User: The target is an LpdD-like chaperone-like domain-containing protein from Paenibacillus: MENNGNDYGIRIDSYRAGDDYVFLITGGEAHVGAVACAFLHEGKVRTETISVPGHREGELVKELAESAASKLGHRAVVIMGIHIDHATKQDIAQIITLVQEKMRAALESEER

The starting binder is an antibody Fv: VH: EVTLKESGPALVKPTQTLTLTCTFSGFSLTTPFTGVGWIRQPPGKALEWLANIDNKDNKVYNPSLKNRLTISKDTSKNQVVLTMTNMDPVDTATYYCARLIFGWLGVWGQGTMVTVSS VL: DIQMTQSPSSLSASVGDRVTITCLASEDIFNRIAWYQQKPGKAPKLLIYAADTLESGVPSRFSGSGSGTDYTLTISSLQPEDFATYYCQQKFSEAWTFGGGTKVEIK

Here is the predicted structure of the unmutated complex.
């Protein structure tokens, strides 16, 4: 019986494409549900998002990409595929929290 | 480089309202998962959390002080303002603002000492 | 409110010592805990968040561990710059609370 620190198998893998960044966020029975690309246009960070119908990762992935591009100063792509069978409202809230914490750590690693 | 700086009066009389401004650089409150928190520390005592505000204007207050606190932001000026009413000598403390990122306090300002006395 | 009971309140140690500081939460906080270092006259500095995640730029001699209600900050080999006061802080509830602090002094 593990503590309530269940990590749901959440992982963030980071990649470089030249000076730009790609983050792959997976968990549970992972399959891609959304992708966002954040980029600088006319002095502002802009973000374009593609979501698979029936998936709700779109807003989260958009905000993560926007935050990544703002912090890193380069284009950032965030790809998300998290699926947990029979996830409760509490499970979803914990998953969002864990993604945010792991993303913070990933962004700090890339800023160096 | 992320920096935050607290400004406001060094001396406040009992019953007066304290207004503190946090001016920051190196980040923006237009960025998701970003915010500012206020924390105080009476001389020689432990830290006490006061309030947070995030980029979506979500505000959270210390329940023991919430009737006295108001937090607001001016995103275009990179400023966050804390107002605390009905000041008392027990509110004498160093007041800090700190960047909230992905739900955790990170970089702190140097703090500003506020003394409450007649 | 979730009470954070930090122990010891102070300790004396020598350079090179292994130091442990504990924080007991009055209820399960699900790893929602941070550790801060504060030197006299300075602002606190984040060391560890989410129970065991080291903040960027923090030396690897600092580590965090624990779960449930019991959490520990460890300094594996104390250095001269580590003499400071250390605070834990929970963020599980919306009413964030700090521990009372642990002052680490030179022996």
């Amino acid at each position: 019986m593990e503590n309530n620190g269940n990590d749901y198998g959440i992982r963030i893998d980071s990649y470089r494409a030249g000076d730009d960044y790609v983050f792959l966020i997976t968990g549970g029975e992972a399959h891609v549900g959304a992708v966002a690309c954040a980029f600088l246009h006319e002095g502002k960070v802009r973000t374009e998002t593609i979501s698979v119908p029936g998936h709700r990762e779109g807003e989260l992935v958009k905000e993560l990409a926007e935050s990544a591009a703002s912090k890193l100063g380069h284009r950032a792509v965030v790809i998300m595929g998290i699926h947990i069978d029979h996830a409760t409202k509490q499970d979803i809230a914990q998953i969002i929290t864990l993604v945010q914490e792991k993303m913070r750590a990933a962004l700090e690693s890339e800023e160096r | 480089e992320v920096t935050l700086k607290e400004s406001g009066p060094a001396l406040v009389k009992p019953t007066q309202t304290l207004t503190l401004t946090c001016t920051f650089s190196g980040f923006s409150l237009t960025t998701p998962f970003t915010g500012v928190g206020w924390i105080r520390q009476p001389p020689g005592k432990a830290l006490e959390w006061l309030a947070n505000i995030d980029n979506k204007d979500n505000k959270v207050y210390n329940p023991s002080l919430k009737n006295r606190l108001t937090i607001s932001k001016d995103t275009s000026k990179n400023q966050v303002v804390l107002t605390m009413t009905n000041m008392d000598p027990v509110d004498t403390a160093t007041y800090y603002c700190a960047r909230l990122i992905f739900g955790w306090l990170g970089v702190w300002g140097q703090g500003t000492m506020v003394t409450v006395s007649s | 409110d979730i009470q954070m009971t930090q122990s010891p309140s102070s300790l004396s140690a020598s350079v090179g010592d292994r130091v442990t500081i504990t924080c007991l939460a009055s209820e399960d906080i699900f790893n929602r805990i941070a550790w801060y270092q504060q030197k006299p006259g300075k602002a606190p500095k984040l060391l560890i968040y989410a129970a065991d995640t080291l903040e960027s730029g923090v030396p690897s001699r600092f580590s965090g561990s624990g779960s449930g209600t019991d959490y520990t900050l460890t300094i594996s080999s104390l250095q001269p710059e580590d003499f400071a006061t250390y605070y834990c802080q929970q963020k599980f509830s919306e009413a964030w609370t700090f521990g009372g602090g642990t002052k680490v002094e030179i022996k």

Where does it sit?

Advisor: On a helical surface, with heavy-chain loops against target L60 to K71 and both chains reaching target Q100 to E108. Numbering is sequential along each chain, not by an antibody scheme. All structures and binding outcomes here are computed, not measured.

User: Does light-chain T53D leave binding intact?

Advisor: No, it is predicted to impair binding severely. Light-chain T53 only grazes target A105, and the variant cannot be placed reliably, so contacts do not explain the loss. An added acid may be unwelcome near target E101 and E108. The starting design remains the current lead.

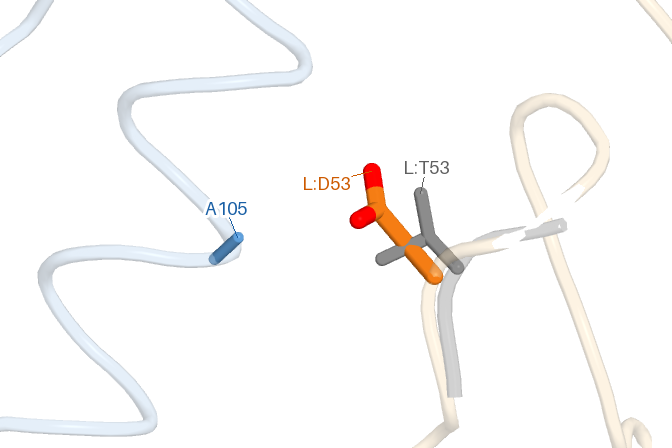
Light-chain T53D beside target A105, with the old side chain gray, the new one orange and the target residue blue. Each close-up shows one of several predicted models, with close polar atoms joined by dashes; the text counts only contacts that most of the models share.

User: Do heavy-chain W104I and G106D together favour binding or disfavour it?

Advisor: They favour it in the prediction, and both enter the current lead. In CDR-H3, isoleucine keeps the tryptophan's contacts with target E101 and R104, while aspartate forms a salt bridge to target R104, which glycine hardly reaches. Light-chain K91 also pairs with target E101, though CDR-H1 loses some contact. The new charge pairs plausibly help, but the trial does not separate the mutations.

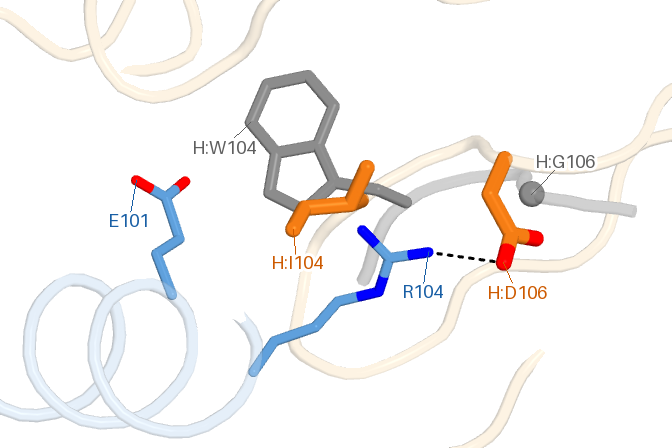
Heavy-chain W104I and G106D with target E101 and R104.

User: How does heavy-chain D106Y compare with the current lead?

Advisor: It is predicted to underperform by a wide margin and is dropped. Tyrosine cannot replace the aspartate's salt bridge to target R104, and no dependable bound arrangement emerges. Lost charge, added bulk or both may be responsible.

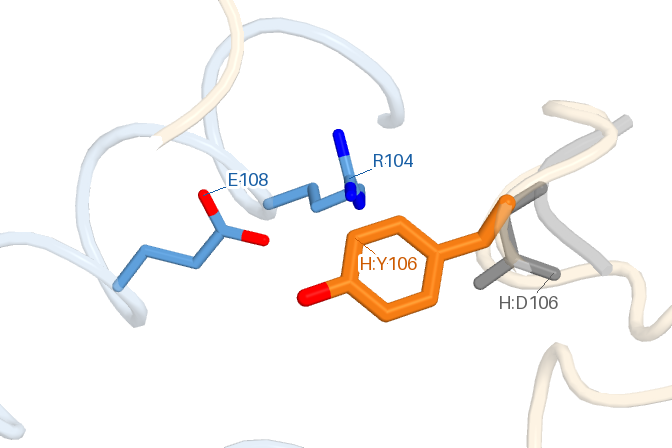
Heavy-chain D106Y with target R104 and E108.

User: Are heavy-chain F33M and I104M harmful or helpful to the complex?

Advisor: Very harmful, as modelled, so neither is kept. Heavy-chain F33, in CDR-H1, rests against target L60, E63, L64 and Q100, and methionine there loses L60. At heavy-chain 104, methionine retains target E101 and R104. Losing the ring's fit against the leucines may outweigh contacts gained elsewhere, though either mutation could contribute.

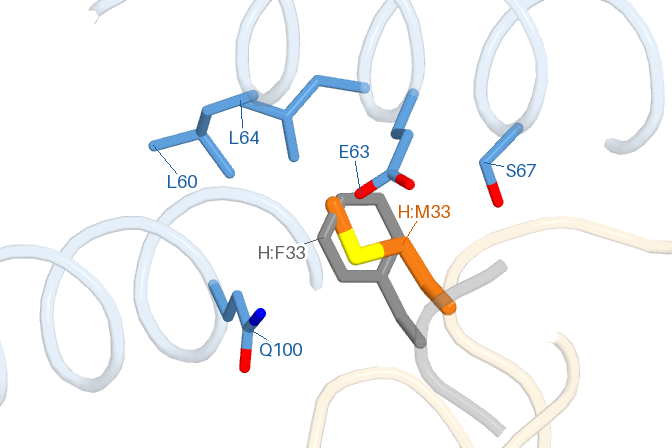
Heavy-chain F33M with target L60, E63, L64, S67 and Q100.

User: Does the variant with heavy-chain F33H and light-chain F30L lose affinity?

Advisor: Yes, predicted affinity falls, and the current lead stands. Histidine gains a hydrogen bond to target Q100 but gives up target L60. The CDR-L1 leucine keeps the phenylalanine's contact with target N6 and adds Y8. A polar ring may suit the target's leucines poorly, but its effect is not isolated.

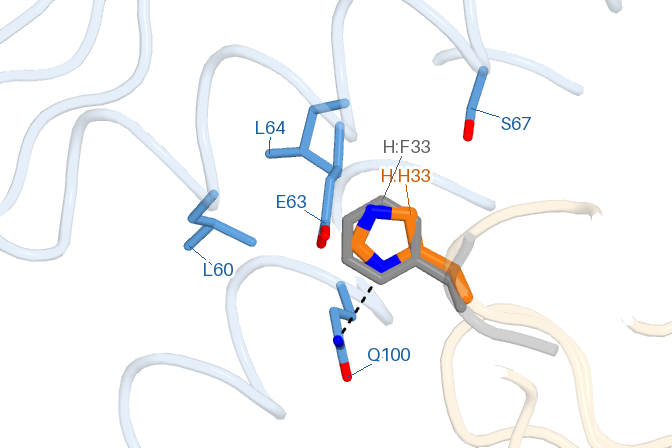
Heavy-chain F33H with target L60, E63, L64, S67 and Q100.

User: Tell me whether heavy-chain I101E with light-chain T53M gains or loses affinity.

Advisor: It gains predicted affinity, and both mutations are carried forward. Where the CDR-H3 isoleucine only brushes target R104, glutamate forms salt bridges to target K71 and R104, although it lies near the like-charged target E108. In CDR-L2, methionine turns a marginal touch on target A105 into close contact. Either change could account for the gain.

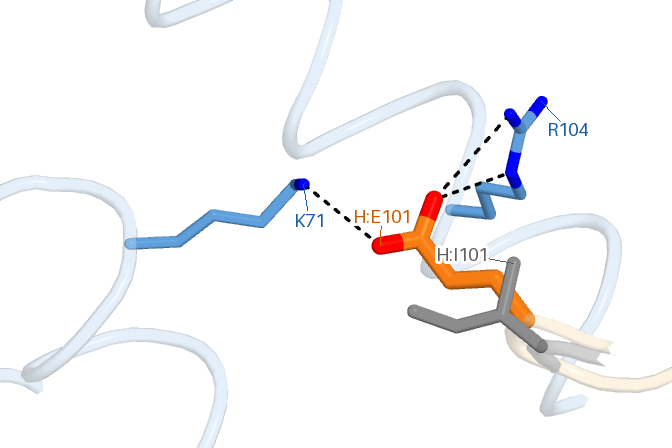
Heavy-chain I101E with target K71 and R104.

User: Does heavy-chain E101W leave binding intact?

Advisor: Yes, and it is predicted to improve it, giving a new current lead. The glutamate's salt bridges go, but tryptophan lies across target K71, R104, L107 and E108, with a backbone hydrogen bond to R104. CDR-H1 regains contact with target E66 and S67, while light-chain F92 loses target Q94. Long charged side chains have hydrocarbon stems, and covering them, along with removing repulsion from target E108, seems worth more here than pairing charges.

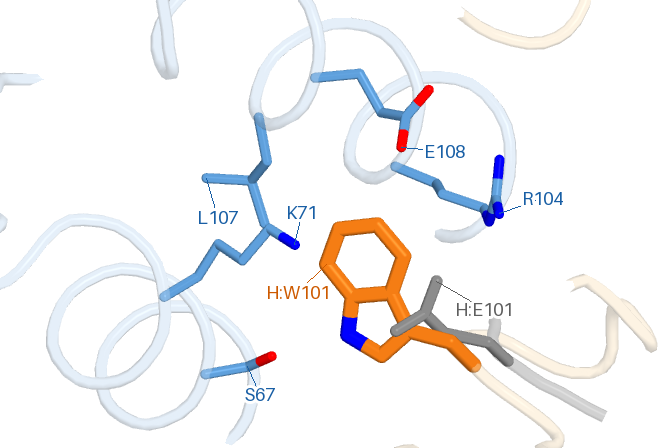
Heavy-chain E101W with target S67, K71, R104, L107 and E108.

User: Do heavy-chain F33L and light-chain E55S favour binding or disfavour it?

Advisor: They are expected to disfavour it, and neither is retained. Leucine is hydrophobic but misses target L60, which phenylalanine reaches. Serine in CDR-L2 removes an acid near target E108, yet also sacrifices the salt bridge to target R104. Both lost contacts are plausible causes.

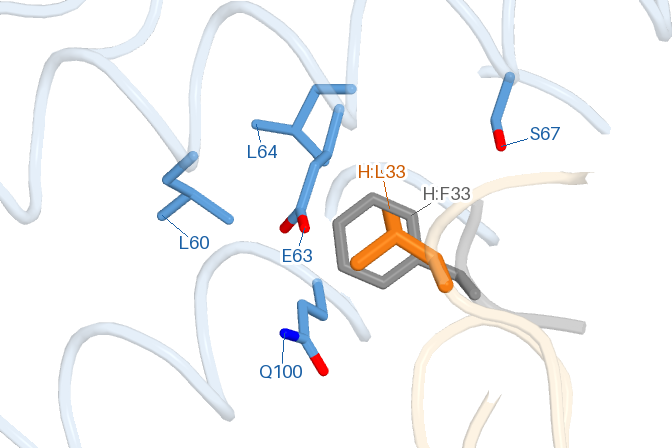
Heavy-chain F33L with target L60, E63, L64, S67 and Q100.

User: Evaluate light-chain A95P against the current lead.

Advisor: It probably matches it, going by the prediction, and is not adopted. Neither alanine nor proline at this CDR-L3 position makes lasting contact with the target, which may explain the tolerance. A new backbone hydrogen bond between heavy-chain P32 and target S67 brings no evident benefit.

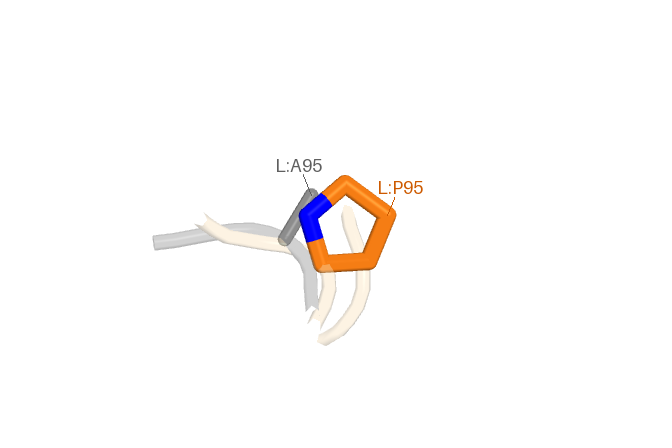
Light-chain A95P, with no target residue near enough to be drawn.

User: Are heavy-chain P32R and light-chain E55Q harmful or helpful?

Advisor: Harmful in the modelled complex, so the current lead stays. The CDR-H1 proline sits against target E63 and E66. Arginine forms salt bridges with both and with target E59, but approaches the positive target K62. Glutamine reduces the light-chain salt bridge with target R104 to a hydrogen bond. Heavy-chain W101 and F102 also lose target K71 and L64, respectively. The added charge pairs apparently cannot repay these losses.

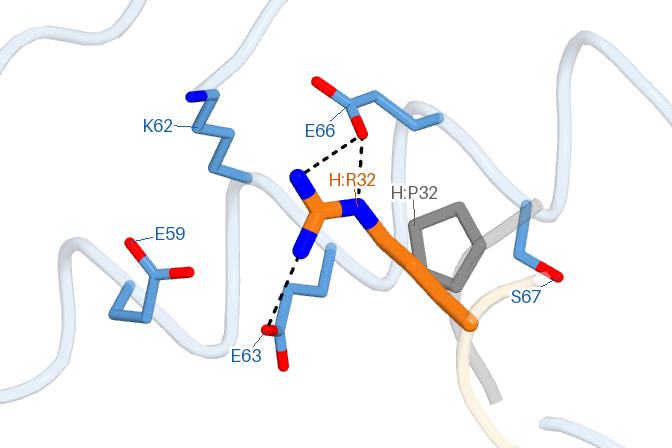
Heavy-chain P32R with target E59, K62, E63, E66 and S67.

User: Does the light-chain R32E variant lose affinity?

Advisor: No, computed affinity is roughly preserved, though the mutation is not kept. The CDR-L1 arginine hydrogen-bonds to target Q94, leans on T97 and forms a salt bridge with E101. Glutamate loses all this and puts like charge beside target E101. Light-chain Y49 and S56 gain contacts with target A105 and E108, respectively, which may compensate, but the contacts alone do not readily explain such tolerance.

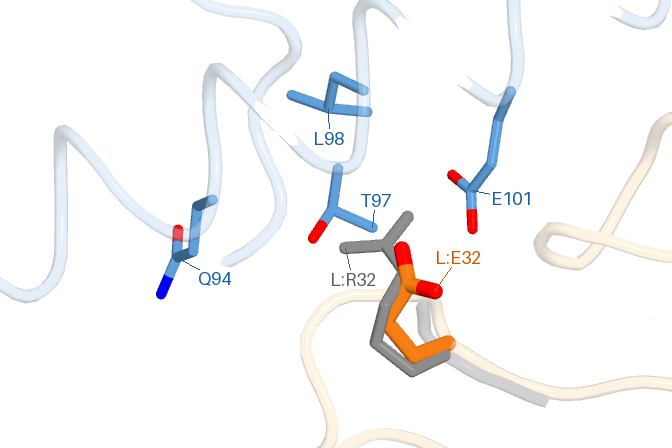
Light-chain R32E with target Q94, T97, L98 and E101.

User: Does heavy-chain D106E with light-chain E55Y gain or lose affinity?

Advisor: It loses a great deal of predicted affinity and is set aside. The longer heavy-chain acid still pairs with target R104, but the light-chain tyrosine gives up its predecessor's salt bridge to that arginine and rests against target E108. Target R104 may prefer an acid from each chain, though the extra length at heavy-chain 106 could also hurt.

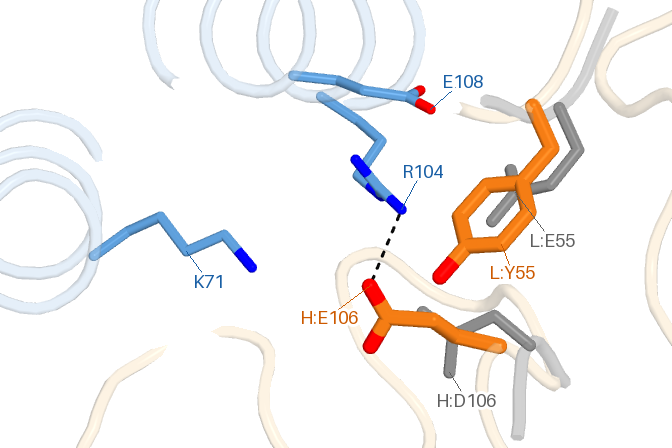
Light-chain E55Y and heavy-chain D106E with target K71, R104 and E108.

User: Do light-chain F30L and M53V leave binding intact?

Advisor: Yes, predicted binding is essentially untouched, and the current lead is unchanged. Leucine meets target Q94 as phenylalanine does. Valine loses the methionine's contact with target E101 and only skims A105, while light-chain Y49 gains hydrogen bonds to target R104 and the A105 backbone. Both positions appear to allow some variation among nonpolar side chains.

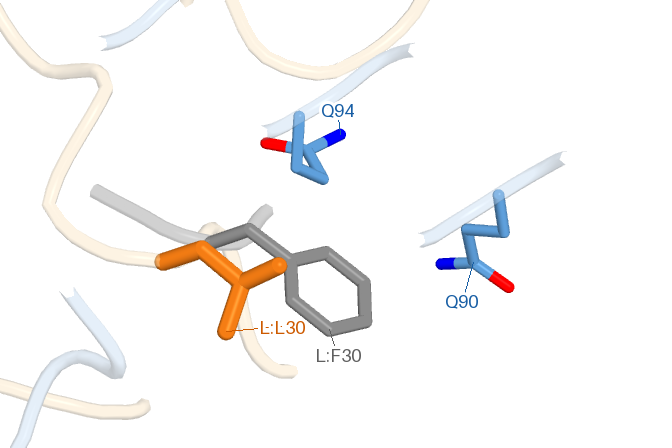
Light-chain F30L with target Q90 and Q94.

User: Does heavy-chain F102T favour binding or disfavour it?

Advisor: It strongly disfavours it in the prediction and is rejected. This CDR-H3 phenylalanine nestles among target L64, Q100, M103, R104 and L107. Threonine keeps target Q100 and R104, even hydrogen-bonding to the latter, but loses the leucines and methionine. The ring probably serves as a hydrophobic anchor that a small polar group cannot replace.

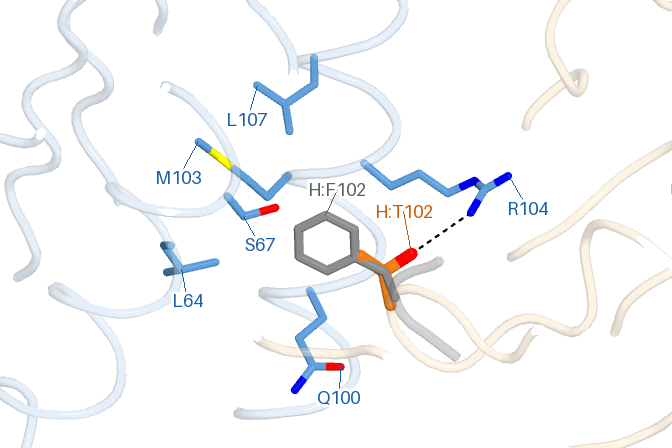
Heavy-chain F102T with target L64, S67, Q100, M103, R104 and L107.

User: How do heavy-chain F33W and light-chain M53L compare with the current lead?

Advisor: The pair is predicted to underperform it and is not kept. Tryptophan retains target L60, E63 and Q100 but loses L64, while leucine makes only glancing contact with target E101, which methionine lies against. The larger ring may fit less well. Since valine is tolerated at light-chain 53 in another pairing, suspicion leans toward the tryptophan, without proof.

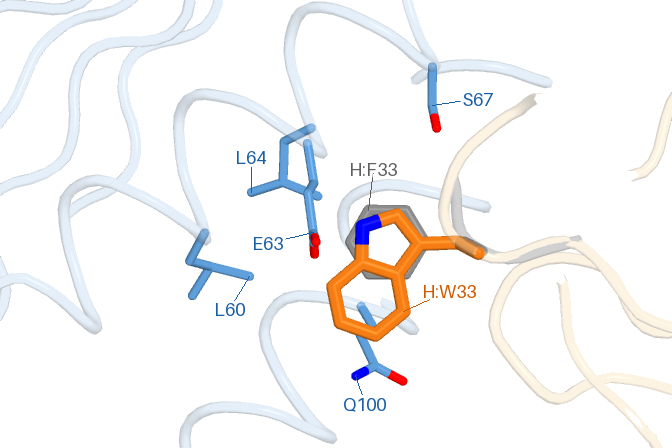
Heavy-chain F33W with target L60, E63, L64, S67 and Q100.

User: Which design ranks best overall?

Advisor: The one carrying heavy-chain I101W, W104I and G106D and light-chain T53M relative to the start. It is predicted to bind far better than the starting design, with a confidently modelled interface.

Its sequence is: VH: EVTLKESGPALVKPTQTLTLTCTFSGFSLTTPFTGVGWIRQPPGKALEWLANIDNKDNKVYNPSLKNRLTISKDTSKNQVVLTMTNMDPVDTATYYCARLWFGILDVWGQGTMVTVSS VL: DIQMTQSPSSLSASVGDRVTITCLASEDIFNRIAWYQQKPGKAPKLLIYAADMLESGVPSRFSGSGSGTDYTLTISSLQPEDFATYYCQQKFSEAWTFGGGTKVEIK

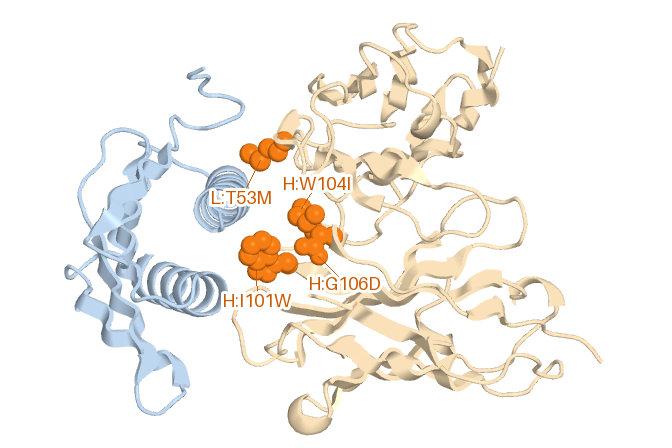
The whole final complex, with the target pale blue, the binder pale orange and side chains that differ from the start as orange spheres.

User: What does this target want from a binder?

Advisor: The predictions favour aromatic side chains across its helices. The clearest cases are heavy-chain F102, against target L64, M103 and L107, and heavy-chain W101, over target K71, R104, L107 and E108. Phenylalanine also looks preferable at heavy-chain 33, where it alone among the residues tried reaches both target L60 and L64, although every replacement comes with another mutation.

They also favour acids around target R104: heavy-chain D106 and, on evidence from paired mutations only, light-chain E55. Light-chain 30, 32 and 95 appear more forgiving.

They argue against a small polar residue at heavy-chain 102, tyrosine at heavy-chain 106 and aspartate at light-chain 53. Extra salt bridges or hydrogen bonds are not expected to help when they cost hydrophobic contact at the centre of the site.